Scientist: The target is a NAC domain-containing protein from Pentapetalae: MAKLPPGFRFHPTDVELIMYYLKRKIMGKKILFEAISELNIYKFSPSDLPDKCCYKSKDLEWYFFCPSERKYASGFRMNRTTETGFWKITGRDRRVLYDEKFVGSVKTLVFHQGKAPRGLRTDWVIHEYRFEDKDMAVAGFSLVPF

The starting design is a 71-residue minibinder: QNYNAVKLSPSSSSGDDSEEERERKARERRPFNRKSFKQMLELGTDEDDIEEFVEVFGNDPEIREELRRYR

The predicted pose of the binder on its target:
């Protein structure tokens, strides 16, 4: 478990989370310190997740690297169902820009207890950050026409 | 292996219930958290890790100022 000195809080910005932490994790590079745990969070009830995070936050924010399946490049559907409920996307995806360039996106999801689509909304929220990696792209996905 | 990053939080972090919460969300939308970066430098982080962080953010004036003070 990584410990931080008094007064330090792990609060990455959207850009820091995507462009430094997530990008380096995808590339297999070393990260500055261990504040983000690798875990498939969709296998657990959200109330169990704080205890599985290597960084014990006093700000009630916990960070994870969650494996995703690249071979389904569509992003058409991800299974975000747990044994006790399901995560429901709320609102529109938010684009993250750095230096006026699109670097990634953020989904906001709220946990509902019970079976979809009739769950009881809980107070658990995640923001799911995705890095825009051109290696996942097939030719022609860019804004430039053929 | 591909990954998404996930931030988990309870309750009102998705709502804007207070002045303090509004300011916290604004700080999250900034490109850098200068206070966190300064504290990481003060922890004696490996110099190679610091240089790789600077590779991504080294043109940001706030980051360059903190790095100058560290070195």
């Amino acid at each position: 478990m990584a410990k931080l000195p008094p007064g330090f809080r792990f609060h990455p910005t959207d850009v820091e989370l995507i462009m430094y932490y997530l990008k380096r994790k995808i590339m297999g590079k070393k990260i500055l310190f261990e504040a983000i745990s690798e875990l498939n969070i969709y296998k657990f009830s959200p109330s169990d997740l704080p205890d599985k995070c290597c960084y014990k936050s006093k700000d009630l924010e916990w960070y994870f690297f969650c494996p995703s399946e690249r071979k389904y490049a569509s992003g058409f559907r991800m299974n975000r169902t747990t044994e006790t409920g399901f995560w429901k996307i709320t609102g529109r995806d938010r684009r993250v820009l750095y230096d006026e360039k699109f670097v990634g996106s953020v989904k906001t999801l709220v946990f509902h207890q019970g079976k979809a689509p009739r769950g009881l909304r809980t107070d658990w929220v995640i923001h799911e950050y995705r890095f825009e990696d051109k290696d996942m792209a097939v030719a022609g996905f860019s804004l430039v026409p053929f | 292996q591909n990954y998404n990053a996930v931030k988990l939080s309870p309750s009102s972090s998705s709502g804007d219930d207070s002045e303090e919460e509004r300011e916290r969300k604004a700080r999250e939308r900034r490109p850098f958290n200068r206070k966190s970066f300064k504290q990481m430098l003060e922890l004696g982080t490996d110099e190679d890790d610091i240089e790789e962080f600077v590779e991504v953010f080294g043109n940001d004036p706030e980051i360059r100022e903190e790095l100058r003070r560290y070195r």

How does it sit?

Colleague: Every structure and outcome here is a prediction, with no measured affinity behind it. The binder's strand, Y3 to S9, makes backbone hydrogen bonds with two target strands. Binder Y3 hydrogen-bonds to target E38, while binder L8 nestles among hydrophobic target residues including L49, W62 and W124. One binder helix runs past target F8 and E16, and the other meets target M19, Y20 and R24.

Scientist: After S36→P and L43→R, how well does it bind?

Colleague: Probably about as well as before, so the starting design remains the incumbent. In the first helix, S36 has no stable contact, whereas proline rests against target P5, F8 and F33. Position 43 trades target L4 and P5 for A2, and backbone bonds to target T13 and D14 disappear. Gains and losses may cancel.

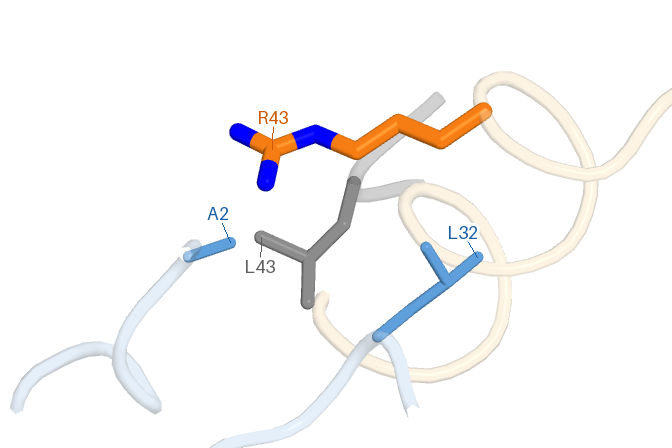
L43→R near target A2 and L32, with the old binder overlaid on the new pose, the old side chain gray, the new orange and target residues blue. Only one of the repeated predictions is pictured each time, with dashes for its possible hydrogen bonds; the discussion ignores those that don't recur across predictions.

Scientist: Would K7→R and R27→K disrupt binding?

Colleague: No, predicted binding looks undisturbed, and the incumbent stays. On the strand, R7 keeps lysine's contacts and adds a salt bridge to target E61 and a hydrogen bond to Y129, but approaches the target's positive R94. Helix position 27 loses a faint contact with target T13, and the pose shifts.

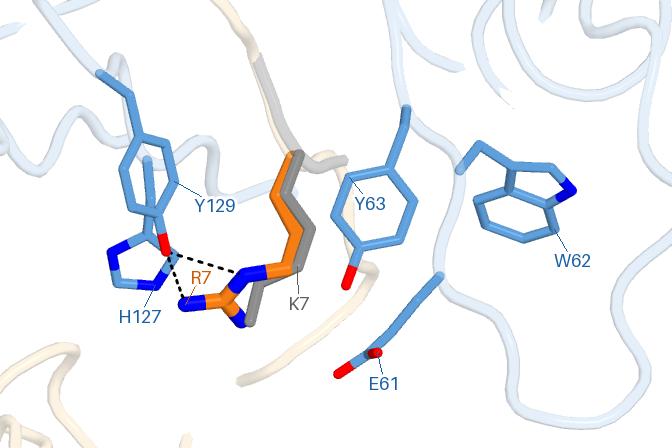
K7→R with target E61, Y63, H127 and Y129.

Scientist: Is the variant with A5→I, V6→L and D49→V worse at binding than the incumbent?

Colleague: No, they're predicted to be comparable, so nothing carries forward. The larger strand residues reach further, I5 to target Y21 and L6 to target Y42 and C66. Position 49, in the second helix, only grazes the target either way. The extra packing brings no evident benefit.

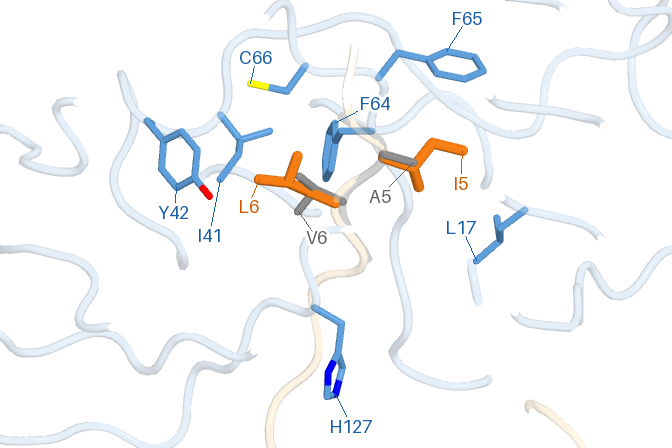
A5→I and V6→L with target L17, I41, Y42 and C66.

Scientist: True or false: with Y3→N, F53→I and V56→M, it no longer binds as well as the incumbent.

Colleague: True, it's predicted to bind less well. In the incumbent, Y3 lies against target K25, I26 and F65, while F53 and V56 in the second helix meet target Y20 and M19. Removing two aromatic rings may cost packing, but the variant can't be placed reliably, so its contacts offer no explanation.

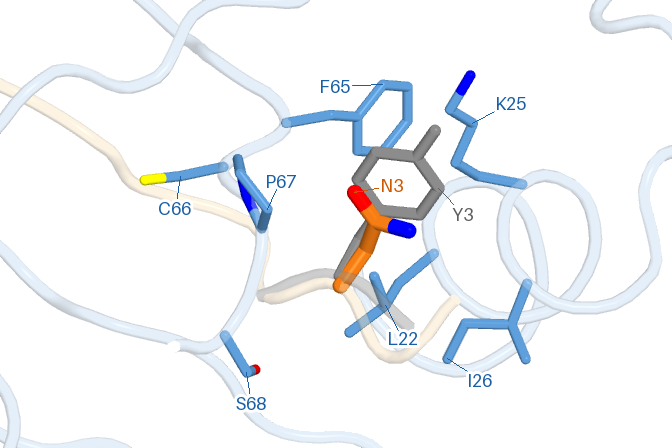
Y3→N with target K25, I26, F65 and P67.

Scientist: Can I order L8→F, N33→F and Q39→L without worrying about losing binding?

Colleague: Going by the prediction, yes: binding should improve greatly, and this becomes the incumbent. Binder F8 keeps leucine's pocket contacts and also reaches target P46, plausibly filling the space better. In the first helix, position 39 moves from target F8 to L32 and F33, a greasy patch suited to leucine. Position 33 gives up hydrogen bonds to target H11 and E16 and finds no lasting partner. No single change can take the credit.

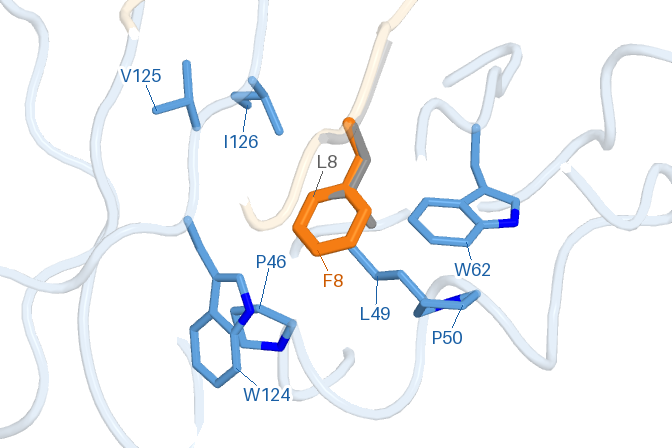
L8→F among target P46, L49, W62 and W124.

Scientist: Tell me plainly whether A5→Y with P10→M helps or harms binding.

Colleague: It harms predicted binding. Y5 keeps alanine's contacts with target L17 and L22 and adds others, including I36 and Y63. In the loop after the strand, M10 exchanges proline's packing against target L60 and W62 for a backbone bond to L60 and contact with W124. Binder N2 and Y3 lose some packing, so the added bulk may unsettle the strand.

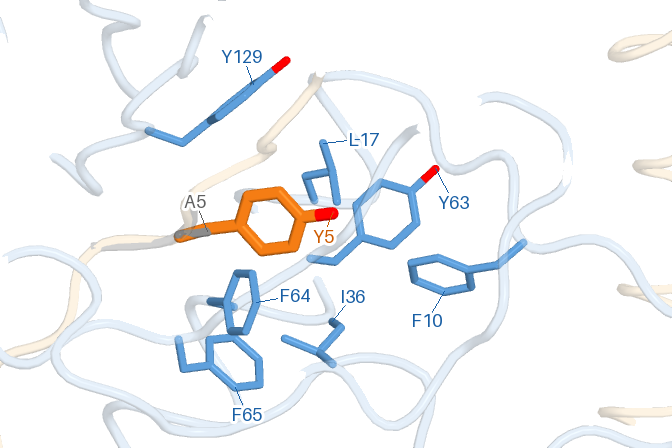
A5→Y with target L17, I36, Y63 and Y129.

Scientist: After F8→I, S36→A and F57→L, how well does it bind?

Colleague: Probably less well than the incumbent. I8 stays in the pocket, losing target P50 and gaining F64. A36 settles against target F33, which serine only brushes, and L57 retains the second helix's contacts with target E16, Y20 and Y21. The smaller side chains at 8 and 57 may fit less snugly, though the contacts don't settle it.

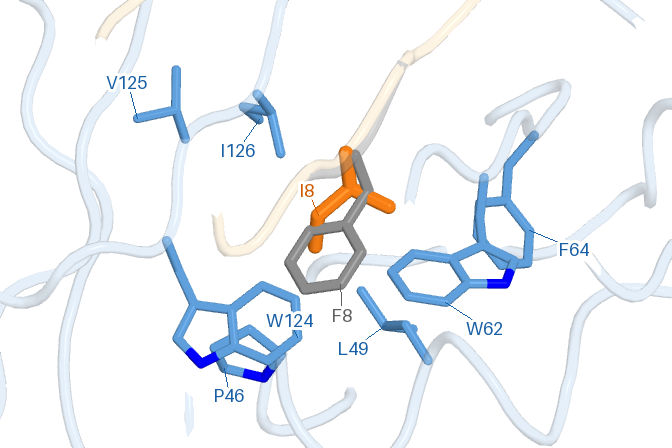
F8→I among target P46, L49, W62 and F64.

Scientist: Would P31→K and S36→Q disrupt binding?

Colleague: No, they're predicted to enhance it, and both enter the incumbent. K31 keeps proline's contact with target F8 and adds a hydrogen bond to the backbone of target G7. Q36, longer than serine, hydrogen-bonds to target Y21 and lies against target F33. These bonds may secure the first helix. Binder K7 also gains a salt bridge to target E61.

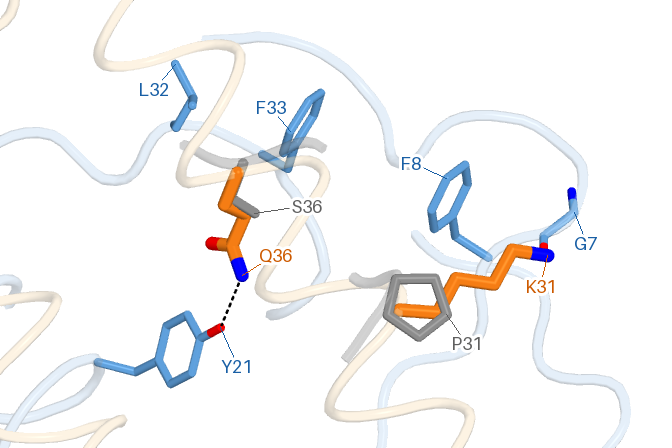
S36→Q and P31→K with target G7, F8, Y21 and F33.

Scientist: Is the K35→E and L43→R variant worse at binding than the incumbent?

Colleague: Yes, it's predicted to be worse. K35, in the first helix, lies across target P5, F8 and F33, whereas glutamate keeps only F8. Lysine's longer hydrocarbon stem may suit that nonpolar surface better. Position 43 is marginal either way, skimming target L32 and, as arginine, A2.

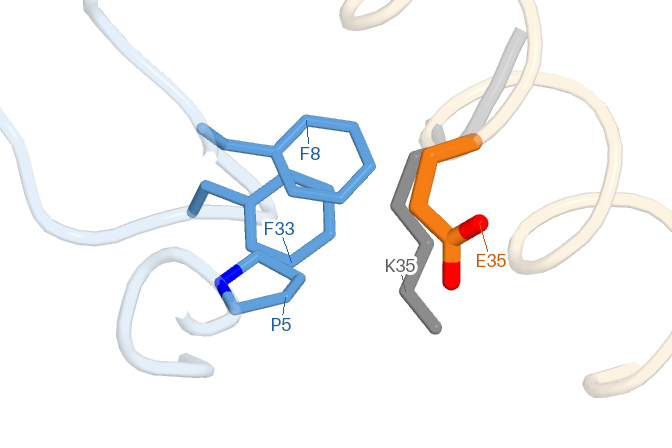
K35→E with target P5, F8 and F33.

Scientist: True or false: with E28→V and K31→R, binding falls below the incumbent's.

Colleague: True, it's expected to bind less well. V28 retains the first helix's packing against target R9 and H11, but R31 loses lysine's hydrogen bond to target G7 and its contact with target F8. Positive charge alone seems insufficient there. Binder K25 also loses its salt bridge to target E61.

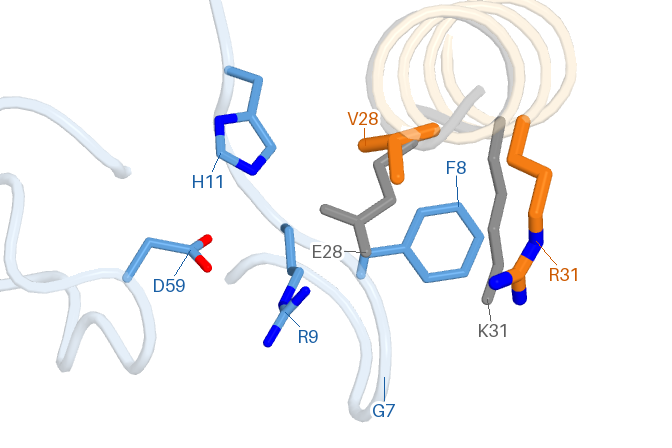
E28→V and K31→R with target G7, F8, R9 and H11.

Scientist: Can I order S12→P, K35→E and L43→R without risking binding?

Colleague: No, predicted binding drops sharply. Loop residue S12 brushes target D123 and V125, while proline presses against D123. E35 again loses target P5 and F33, and R43 has no stable partner. Binder K7 and K25 both lose their salt bridges to target E61. The two helix changes cost less without S12→P, so proline seems to add harm here, perhaps by stiffening the loop.

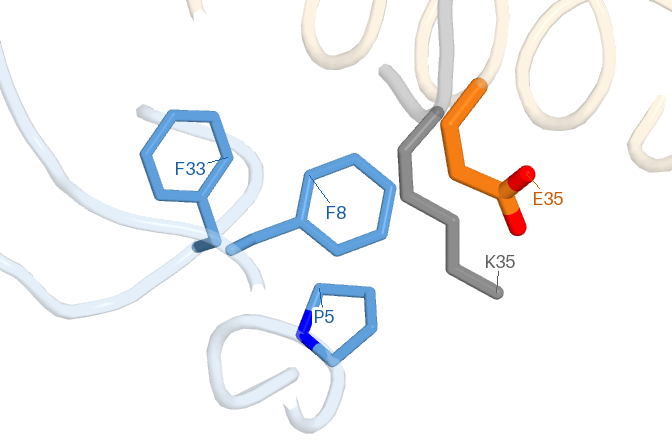
K35→E beside target P5, F8 and F33.

Scientist: Plainly, do Y3→F and K25→Q help or harm?

Colleague: They harm predicted binding severely. Without its hydroxyl, position 3 loses the hydrogen bond to target E38, and contact with target I26 goes too. In the first helix, neutral Q25 can't replace lysine's salt bridge to target E61 and hardly reaches target H11. Either polar loss could matter.

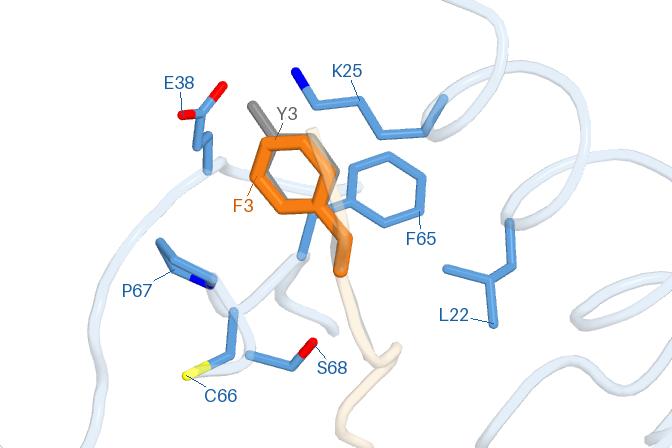
Y3→F with target K25, E38, F65 and P67.

Scientist: After E28→W, F32→M and L43→E, how well does it bind?

Colleague: Probably far less well. Binder F32 sits among target L4, F8, F10 and F33, and methionine keeps only F8 and F33 of those. W28 meets the same target R9 and H11 as glutamate, while E43 loses leucine's faint touch on target L32. The ring at 32 may help seat the helix, since binder K25 and K31 also lose polar bonds.

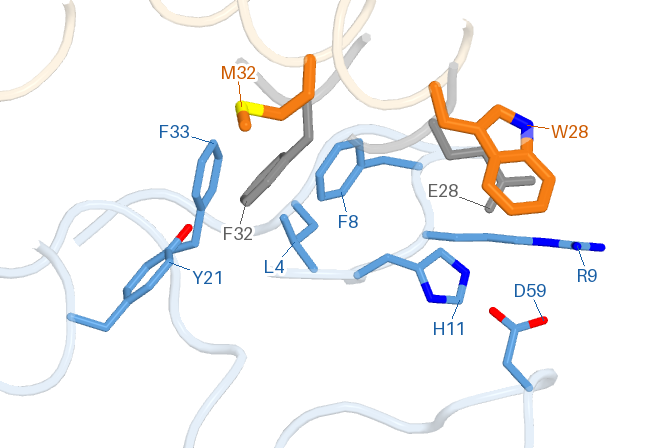
F32→M and E28→W with target L4, F8, R9, H11 and F33.

Scientist: Would N4→D and R29→F disrupt binding?

Colleague: Yes, badly, according to the prediction. On the strand, D4 keeps its backbone bond to target C66 and gains a salt bridge to R130, but puts negative charge beside target E128, where asparagine is neutral. In the first helix, F29 still lies against target H11 and P12 but lacks arginine's hydrogen bond to the H11 backbone. Both the repulsion and the missing bond may contribute.

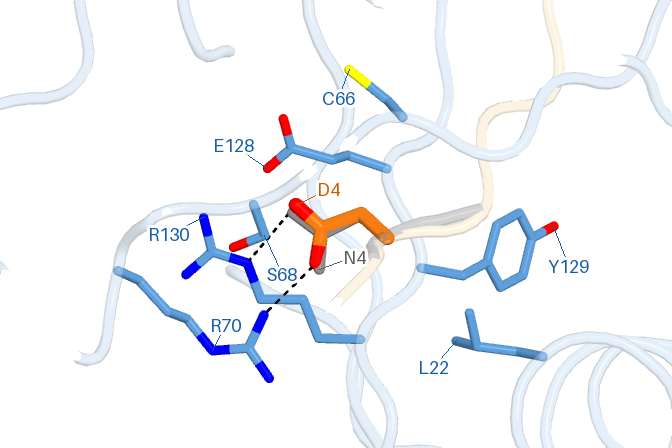
N4→D with target C66, E128 and R130.

Scientist: Is the variant with S14→T, K31→Y and E52→Q worse than the incumbent?

Colleague: Yes, its computed binding is far worse. Loop position 14 loses slight contacts with target V125 and H127. Y31 lacks lysine's bond to target G7 and only skims target F8. In the second helix, Q52 turns a salt bridge with target R24 into a hydrogen bond, so both helices may be held more loosely.

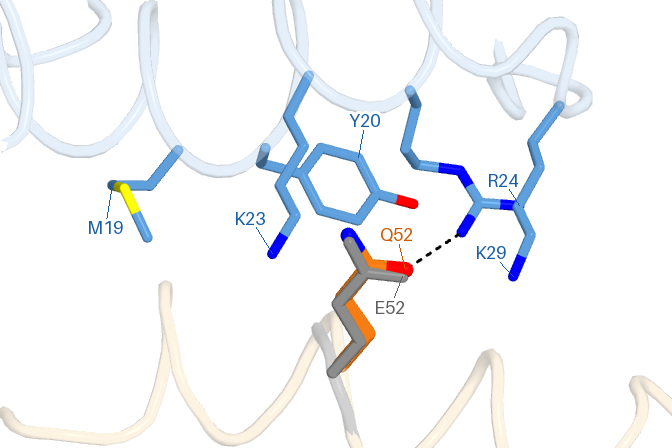
E52→Q with target Y20, R24 and K29.

Scientist: True or false: with P10→A and F33→N, it no longer binds as well as the incumbent.

Colleague: False; it's predicted to bind better, and both changes are kept. Unlike proline, alanine has a backbone NH to donate, and A10 forms a backbone bond with target L60 while still touching W62. Restoring N33 replaces an unengaged ring with a hydrogen bond to target E16. Either bond could explain the gain.

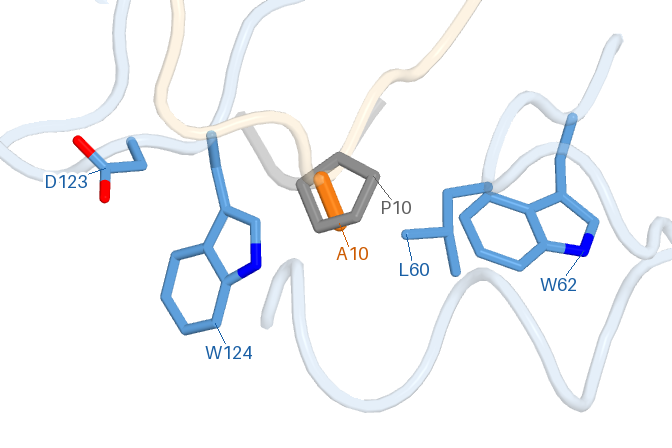
P10→A with target L60, W62, D123 and W124.

Scientist: Which design comes out best overall?

Colleague: That variant, which is predicted to bind far better than the start. It carries L8→F, P10→A, P31→K, S36→Q and Q39→L: QNYNAVKFSASSSSGDDSEEERERKARERRKFNRKQFKLMLELGTDEDDIEEFVEVFGNDPEIREELRRYR

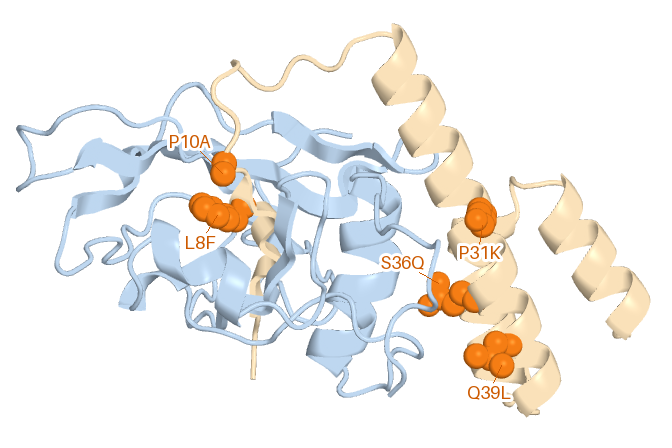
The whole final complex, with the target pale blue, the binder pale orange and side chains that differ from the start as orange spheres.

Scientist: So what does this target want from a binder?

Colleague: The predictions favor a strand paired with the target's backbone, with tyrosine at 3 bonding to target E38, neutral asparagine at 4, and phenylalanine at 8 in the pocket around target W62. Alanine at 10 allows another backbone bond with little bulk.

Along the first helix, they favor hydrophobic F32 and L39 and the long stem of K35 against the nonpolar patch around target F33. Polar side chains need the reach and chemistry for particular partners: binder K25, R29, K31, N33 and Q36 meet target E61, H11, G7, E16 and Y21, respectively. The second helix offers acidic E52 to target R24 and aromatic F53 and F57 to target Y20.

Most of these preferences are inferred from grouped changes. With that caution, the predictions argue against acids at 4 or 35, proline at 12, and replacing the rings at 3, 8 or 32. They also discourage mild-looking swaps that remove a hydrogen bond or salt bridge, and enlarging position 5 merely to touch more of the target.